Antibody substitutions against a glyoxalase-domain protein

The target is a glyoxalase/fosfomycin resistance/dioxygenase domain-containing protein from Bacillota.

Target sequence: MQNKVRIMLYVSDVMQHAMFWQENFQADIVEEIDLQEGYKNIVLGLAPTIELSLFDKAFITKYSPEVADNVPSLMLYRTDFFELHERMAQAMEIVEVNGTQTFAFPDPDGHYFVVAKG

Starting antibody Fv, with heavy (HC) and light (LC) chains each numbered sequentially: VH: EVQLVQSGAEVKKPGESLKISCKGSGYDFTEYGIGWVRQMPGKGLEWMGIIFPSGSDTRYSPSFQGQVTISADKSITTAYLQWSSLKASDTAMYYCARRDKSRGGALAYWGQGTLVTVSS VL: DIVMTQTPLSSPVTLGQPASISCRSSQSLGEDVLRTVLSWLQQRPGQPPRLLIYKASNRASGVPDRFSGSGAGTDFTLKISRVEAEDVGVYYCMQTWLLRFTFGGGTKVEIK

Backbone model:
Amino acid sequence: MQNKVRIMLYVSDVMQHAMFWQENFQADIVEEIDLQEGYKNIVLGLAPTIELSLFDKAFITKYSPEVADNVPSLMLYRTDFFELHERMAQAMEIVEVNGTQTFAFPDPDGHYFVVAKG
Amino acid sequence: EVQLVQSGAEVKKPGESLKISCKGSGYDFTEYGIGWVRQMPGKGLEWMGIIFPSGSDTRYSPSFQGQVTISADKSITTAYLQWSSLKASDTAMYYCARRDKSRGGALAYWGQGTLVTVSS
Amino acid sequence: DIVMTQTPLSSPVTLGQPASISCRSSQSLGEDVLRTVLSWLQQRPGQPPRLLIYKASNRASGVPDRFSGSGAGTDFTLKISRVEAEDVGVYYCMQTWLLRFTFGGGTKVEIK
Repeated sequence: MQNKVRIMLYVSDVMQHAMFWQENFQADIVEEIDLQEGYKNIVLGLAPTIELSLFDKAFITKYSPEVADNVPSLMLYRTDFFELHERMAQAMEIVEVNGTQTFAFPDPDGHYFVVAKG
Repeated sequence: EVQLVQSGAEVKKPGESLKISCKGSGYDFTEYGIGWVRQMPGKGLEWMGIIFPSGSDTRYSPSFQGQVTISADKSITTAYLQWSSLKASDTAMYYCARRDKSRGGALAYWGQGTLVTVSS
Repeated sequence: DIVMTQTPLSSPVTLGQPASISCRSSQSLGEDVLRTVLSWLQQRPGQPPRLLIYKASNRASGVPDRFSGSGAGTDFTLKISRVEAEDVGVYYCMQTWLLRFTFGGGTKVEIK
């Protein structure tokens, strides 16, 4: 067992967002949990010790309302930076921040994250 | 002027291999993905897959994964579609098309097509 | 995969009259997402496809203004305000989300 980080992301459609992360970031499903009322939790492997845990926002709003509006800010360092930029139709223009090339992109809910050149 | 020029028509027998080409010109070949589209006689359009030449990143439609190989040679600005063993059901028109990211990933430029006929 | 369903399958039209083609997706992606990856193609007899409309409503270069696209959510429409003889052909919608491109089945426009 290793120490690891699990980042919670609350989304409108867990399966849609799982597909988004799998296709763009090769983030494989590492855990799938059935929750009450037919909800699902899907956990994706984003990097060797970093996981992204997807919950339906409606479920979180009902059972943990105090965190339901939390949205993580992520900067994803990628060695396939230019290829990823080309694959993502909605990726914004490449800009340089403190000597590092970056671009922002929206997930299917319109929440923005950043990719940096690794 | 952006152009995609495909190799000529092919007449093949089942079991034979084939590699058809799509040469891009008038733009930086490494900046855009090249996709392949099948159109069987009298039928609609089917997505086969795409290559991004800068990193040779290739993505296949599930229906075509393992059935064809998509590749590119950046030095001659050419994308390829190939079969290791053709079947009669591969008889179709094959188009290459350039994906334009600024247009939402739309297929903005198309090759003239390569007719492949596979018959005994 | 996202299935794109076009109606009608065939649209015979009198010259100078309008034509309307519908495209419906099997899945909703946040309303702005599908619109940003929805395009329309024209394929004239014996020719390769040609991009007409991208991002649901933007005309590609050289496309006459009698072609217009609209829609949101899962429902999209291509309209030809006055059909001309050169508009004969098959029209396809397509979506390009996540490089899992899918095409509608096509709508044949012909002059009656």

All structures and binding effects described here are predicted by computation, and none has been measured in a laboratory.

Q: What does HC R59G do in CDR-H2?

A: The arginine hydrogen-bonds to the backbone of target E23, but also sits near the like charge of target R87. The mutant is a far poorer predicted binder than the parent, the best design so far, and is dropped. It has no reliable modelled pose. Losing the hydrogen bond and adding glycine's flexibility probably outweigh any relief from repulsion.

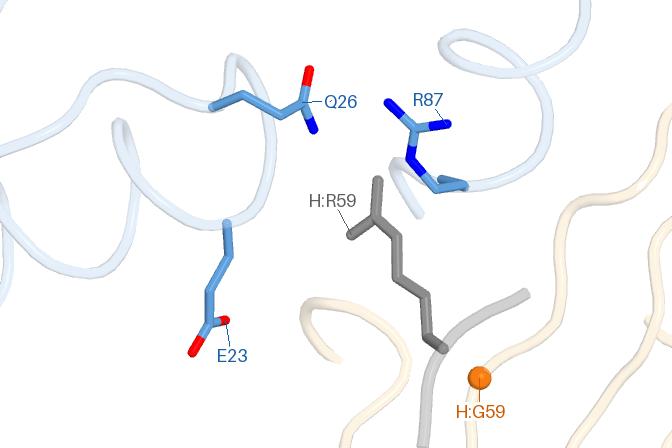
HC R59G is shown with the old side chain in gray, the new residue in orange, and target E23, Q26 and R87 in blue. Dashes in these pictures mark polar contacts in a single prediction; some don't hold up in repeat predictions, and the text doesn't count them.

Q: How does HC F52D, in the same loop, fare?

A: The phenylalanine rests against target E86 and R87. Aspartate is predicted to destabilize the complex greatly, so the parent stays. The mutant cannot be placed with confidence, but it likely suffers from removing a broad packing surface and putting negative charge near target E86.

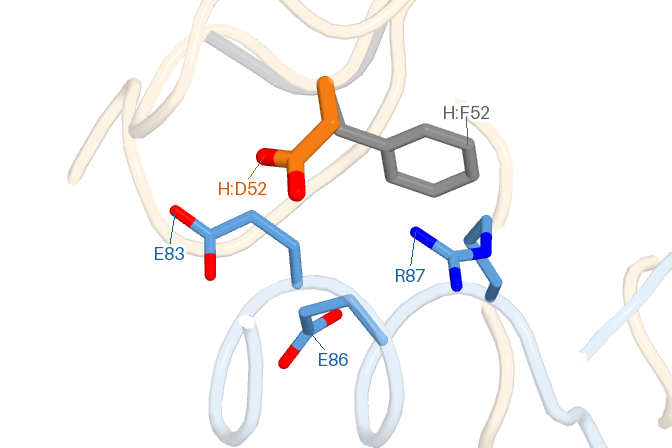
HC F52D is laid onto the parent's pose beside target E83, E86 and R87.

Q: What happens with HC D57N?

A: This CDR-H2 aspartate forms a salt bridge with target R87. The mutant is far inferior by the score and is set aside, with its binding geometry uncertain. Asparagine is about the same size but neutral, which suggests that the negative charge is what matters here.

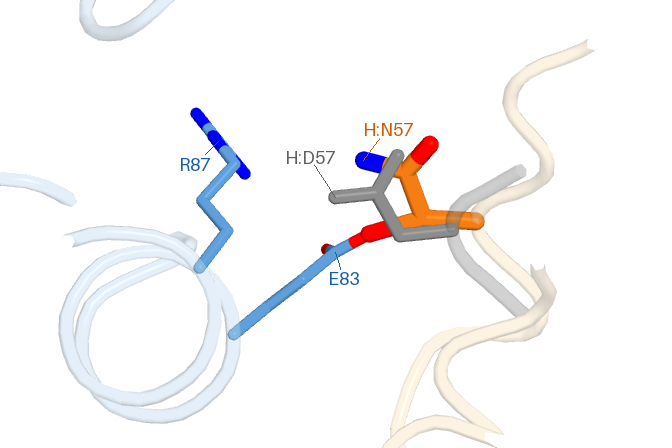
HC D57N appears with target E83 and R87.

Q: What is the effect of LC L99Q in CDR-L3?

A: The leucine lies against target R87. Predicted binding is about the same with glutamine, and the parent is retained. The new amide hydrogen-bonds to the backbone of target R87, while LC W97 loses its packing against target Q16. Gains and losses may roughly cancel.

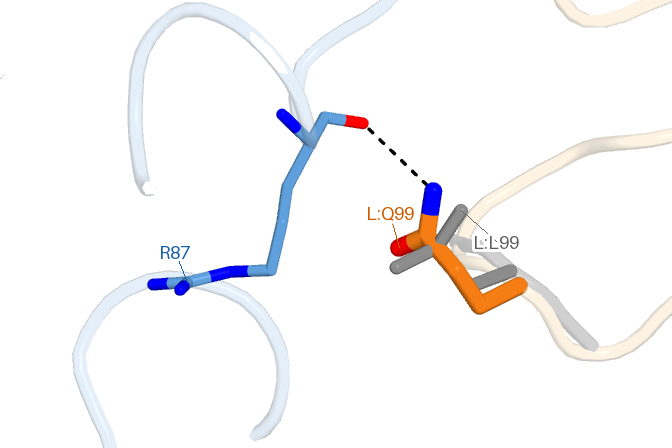
LC L99Q is shown next to target R87.

Q: How does LC L29Y in CDR-L1 compare with the parent?

A: This leucine contacts target Q16. The mutant is roughly level by the score and is not carried forward. Tyrosine only grazes target Q16, M19 and P108, so its larger ring seems to find no snug fit.

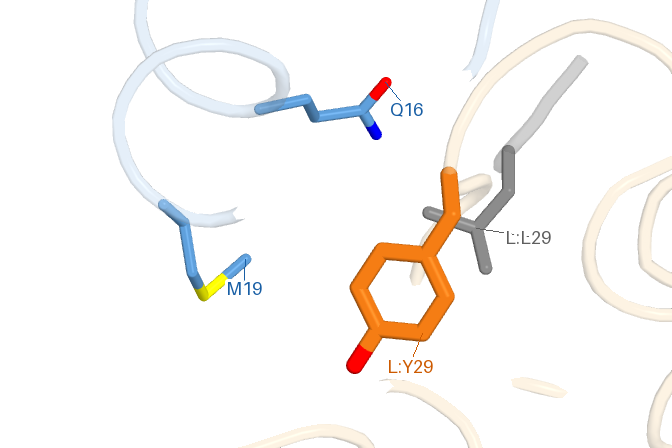
LC L29Y is drawn with target Q16 and M19.

Q: What comes of HC K101M in CDR-H3?

A: The lysine lies along target H85, E86, A89 and A91 and hydrogen-bonds to the backbone of that last alanine. Methionine makes a much poorer predicted binder, so lysine stays. No dependable pose emerges. Methionine keeps a long, flexible chain, which points to the missing charged, hydrogen-bonding tip as the likely cause.

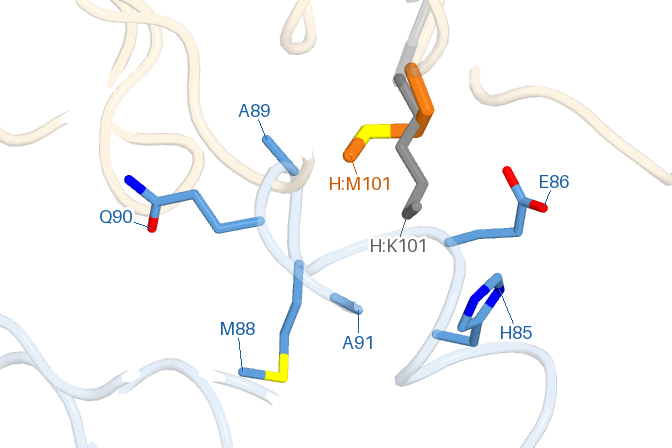
HC K101M is laid onto the parent's pose with target H85, E86, M88, A89, Q90 and A91.

Q: What about LC S28Y, back in CDR-L1?

A: The serine uses its backbone to hydrogen-bond with target Q16. Tyrosine leaves the predicted stability of the complex essentially unchanged, and the parent stays. The backbone bond survives, which may explain why such a different side chain is tolerated. Elsewhere, HC R99 gains packing against target R87, and LC V33 loses it against target P108.

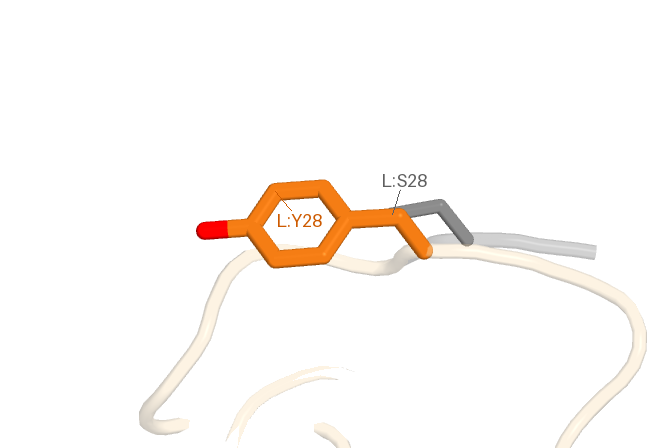
LC S28Y is shown alone, with no target residue near enough to draw.

Q: How does LC L99N fare?

A: The parent still has leucine here, resting against target R87. The mutant is superior by the score and becomes the new parent. Asparagine hydrogen-bonds to the backbone of target R87, while HC F52 gives up its packing against target E86. Glutamine also bonds to that backbone without a net gain, so the bond alone is not the explanation. Perhaps the shorter amide makes it with less strain or less loss of freedom.

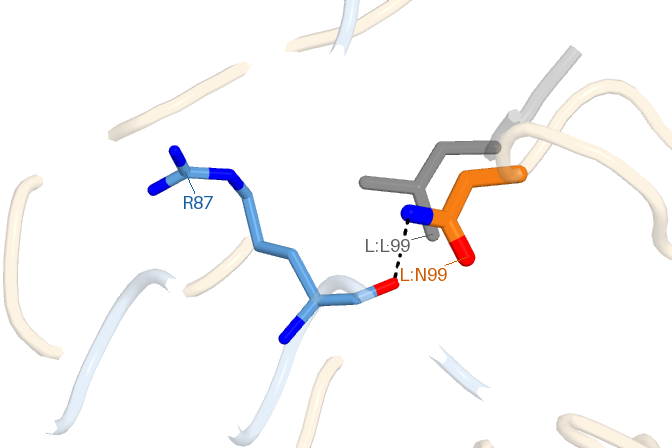
LC L99N appears beside target R87.

Q: What does LC L98F do, one position earlier in CDR-L3?

A: This leucine nestles against target M19, F20 and E23. Phenylalanine is predicted to destabilize the complex severely and is not kept. The model cannot settle on how the mutant binds. Both side chains are hydrophobic, so the likely problem is shape, with a rigid ring too bulky for the space.

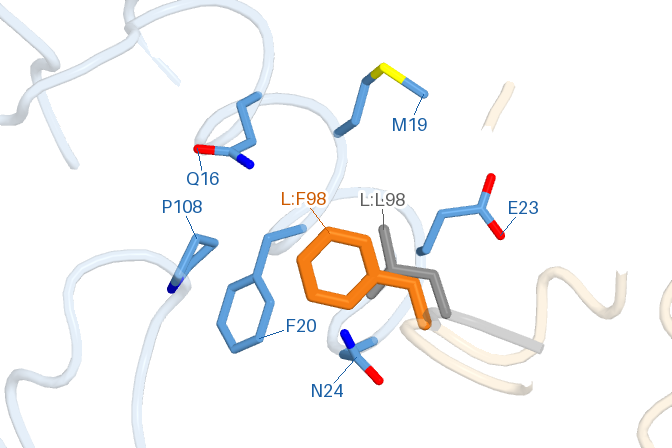
LC L98F is drawn among target Q16, M19, F20, E23, N24 and P108.

Q: And its neighbour, LC W97N?

A: The tryptophan packs against target Q16 and P108. By the score the mutant is far inferior, and the parent is unchanged. Its placement on the target is unreliable, but a small polar amide probably cannot replace the broad ring surface that suits a proline such as target P108.

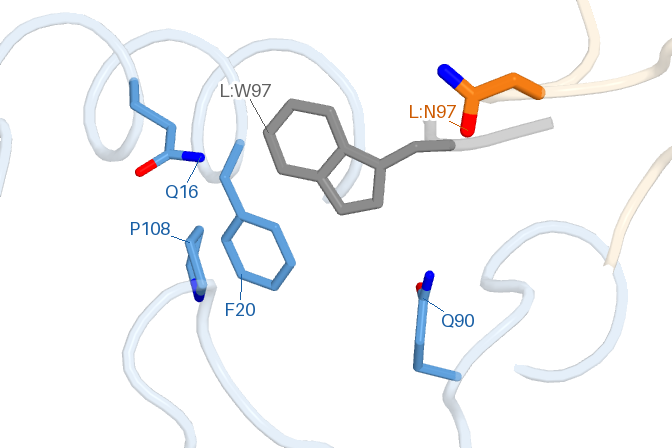
LC W97N is shown with target Q16, F20, Q90 and P108.

Q: What is the result of HC K101V?

A: In the current parent, the lysine touches target H85 and E86 and hydrogen-bonds to the backbone of target A91. Valine gives a far poorer predicted binder, with no trustworthy pose, and is discarded. It is short and branched and, like methionine, lacks the amino group that seems to anchor this position.

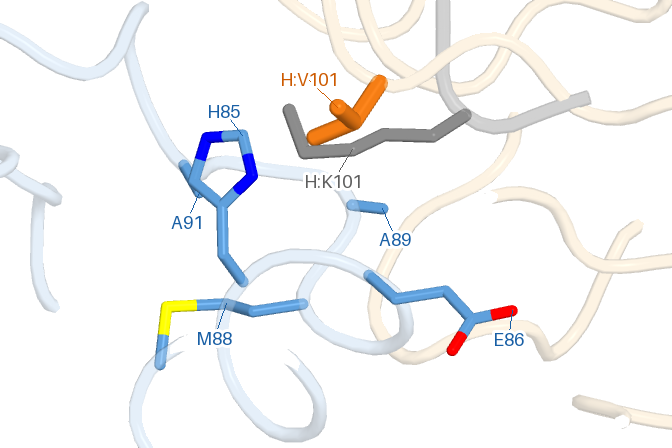
HC K101V appears with target H85, E86, M88, A89 and A91.

Q: How does an aromatic residue at that position, HC K101Y, compare?

A: The same lysine contacts with target H85, E86 and A91 are at stake. Tyrosine is predicted to destabilize the complex greatly, so lysine is retained. The bound arrangement is again uncertain. Three neutral replacements of different shapes all fare badly, suggesting a need for a positive hydrogen-bond donor on a long, slender chain.

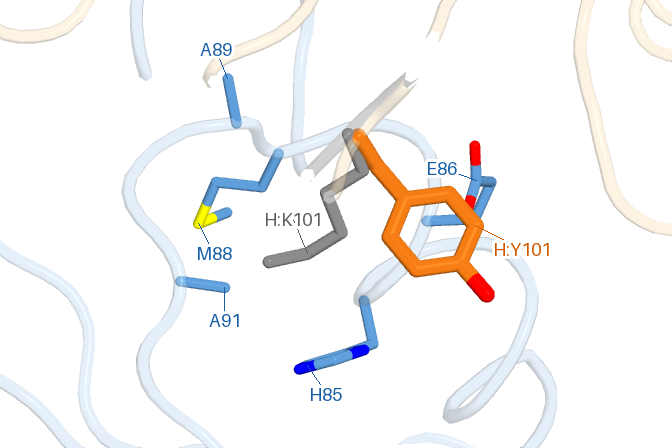
HC K101Y is laid onto the parent's pose near target H85, E86, M88, A89 and A91.

Q: What happens when HC F52Y adds a hydroxyl to the CDR-H2 ring?

A: The phenylalanine now packs only against target R87. The mutant is far inferior by the score and is dropped. Tyrosine contacts both target E86 and R87, while HC S54 gains packing against target E83 and HC K101 against target A91. However, LC N99 loses its hydrogen bond to the backbone of target R87. That loss, or the cost of burying a hydroxyl, may contribute, though the contacts do not fully explain so large a drop.

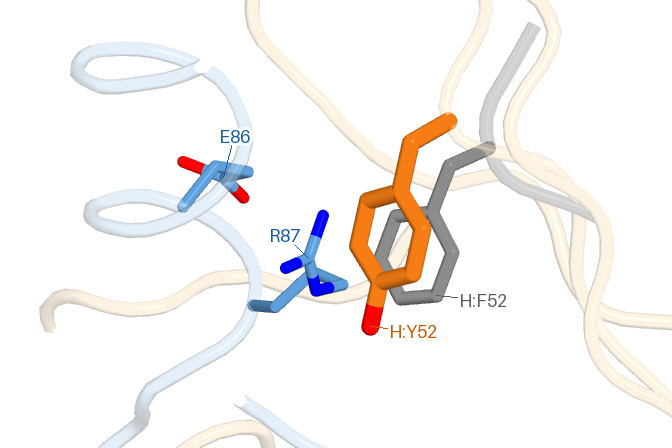
HC F52Y is drawn beside target E86 and R87.

Q: What does LC G30N do in CDR-L1?

A: The glycine makes a backbone-to-backbone hydrogen bond with target P108. Asparagine is predicted to stabilize the complex, and it joins LC L99N in the parent. It keeps that bond, adds another to the backbone of target D109, and lies against target D109 and G110. This fuller grip on the target loop is the likely source of the gain. Other contacts shift too: LC L29 moves from target Q16 to P108, LC V33 moves from target P108 to P106, LC W97 loses its packing against target Q16, and HC K101 picks up target A89.

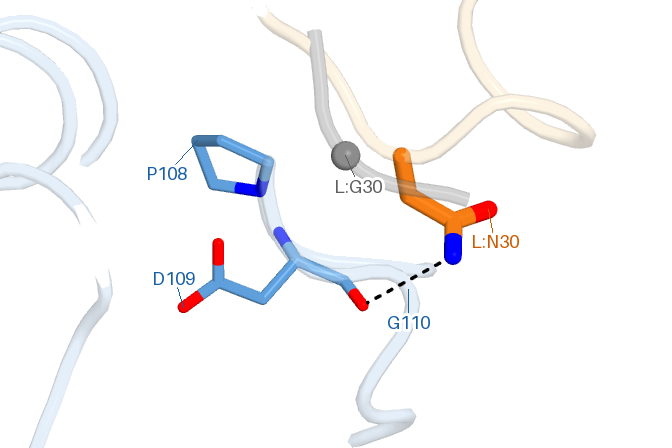
LC G30N is shown with target P108, D109 and G110.

Q: How does HC R99Q in CDR-H3 fare?

A: The arginine hydrogen-bonds to the backbones of target E86 and R87, forms a salt bridge with the former and packs against the latter. The mutant is a much poorer predicted binder, and the parent stands. Glutamine merely brushes target A89, probably lacking both the reach and the charge for this role. HC S54 gains a hydrogen bond to target E86, and target Q90 trades its bond with LC T36 for one with the HC G104 backbone and packing with LC V37. These changes apparently do not compensate.

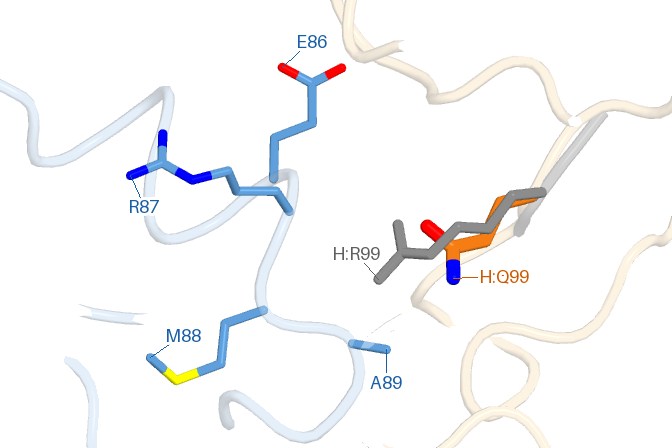
HC R99Q appears with target E86, R87, M88 and A89.

Q: What is the effect of HC Y32H in CDR-H1?

A: The tyrosine makes only glancing contact with target E86. Histidine gives a better predicted binder and is carried forward. Its contact with target E86 is also marginal, so the contacts do not explain the improvement.

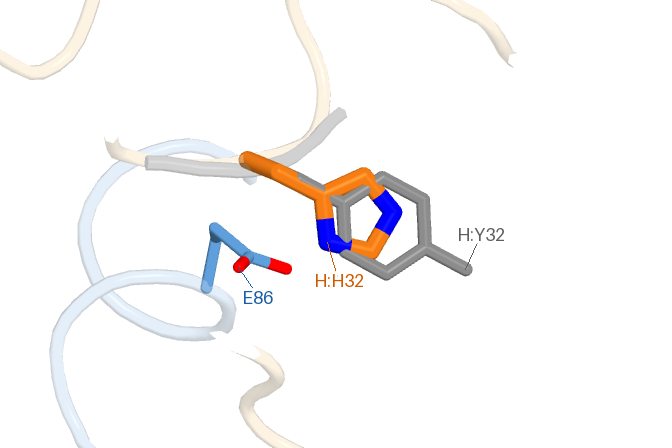
HC Y32H is drawn next to target E86.

Q: Which design ranks best overall?

A: It is the one combining LC L99N, LC G30N and HC Y32H. It is far superior to the starting antibody by the score, and its interface is modelled with confidence.

Final sequence: VH: EVQLVQSGAEVKKPGESLKISCKGSGYDFTEHGIGWVRQMPGKGLEWMGIIFPSGSDTRYSPSFQGQVTISADKSITTAYLQWSSLKASDTAMYYCARRDKSRGGALAYWGQGTLVTVSS VL: DIVMTQTPLSSPVTLGQPASISCRSSQSLNEDVLRTVLSWLQQRPGQPPRLLIYKASNRASGVPDRFSGSGAGTDFTLKISRVEAEDVGVYYCMQTWLNRFTFGGGTKVEIK

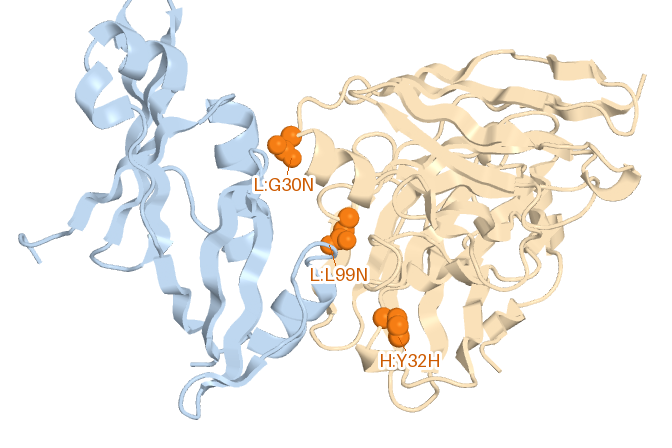
The whole final complex is shown with the target in pale blue, the antibody in pale orange, and the side chains that differ from the start as orange spheres.

Q: What does this target want from a binder?

A: The predictions favor charged side chains around the target stretch from H85 to A91. HC D57 supplies a negative partner for target R87, HC R99 reaches target E86 and the adjacent backbone, and HC K101 bonds to the backbone of target A91. Target E23 pairs with HC R59 and LC R100, though the latter is never varied.

They also favor closely fitted hydrophobic groups: phenylalanine at HC 52 against target R87, leucine at LC 98 against target M19 and F20, and tryptophan at LC 97 against target F20, Q90 and P108. Short amides suit the target's exposed backbone, with LC N99 bonding to target R87 and LC N30 to target D109. Histidine is preferred to tyrosine at HC 32, for no evident reason.

The predictions argue against neutralizing HC D57, R59, R99 or K101, making HC F52 more polar, enlarging LC L98 to a ring, or trading LC W97 for a small polar residue. Tyrosine at LC 28 or 29 is tolerated but brings no predicted gain.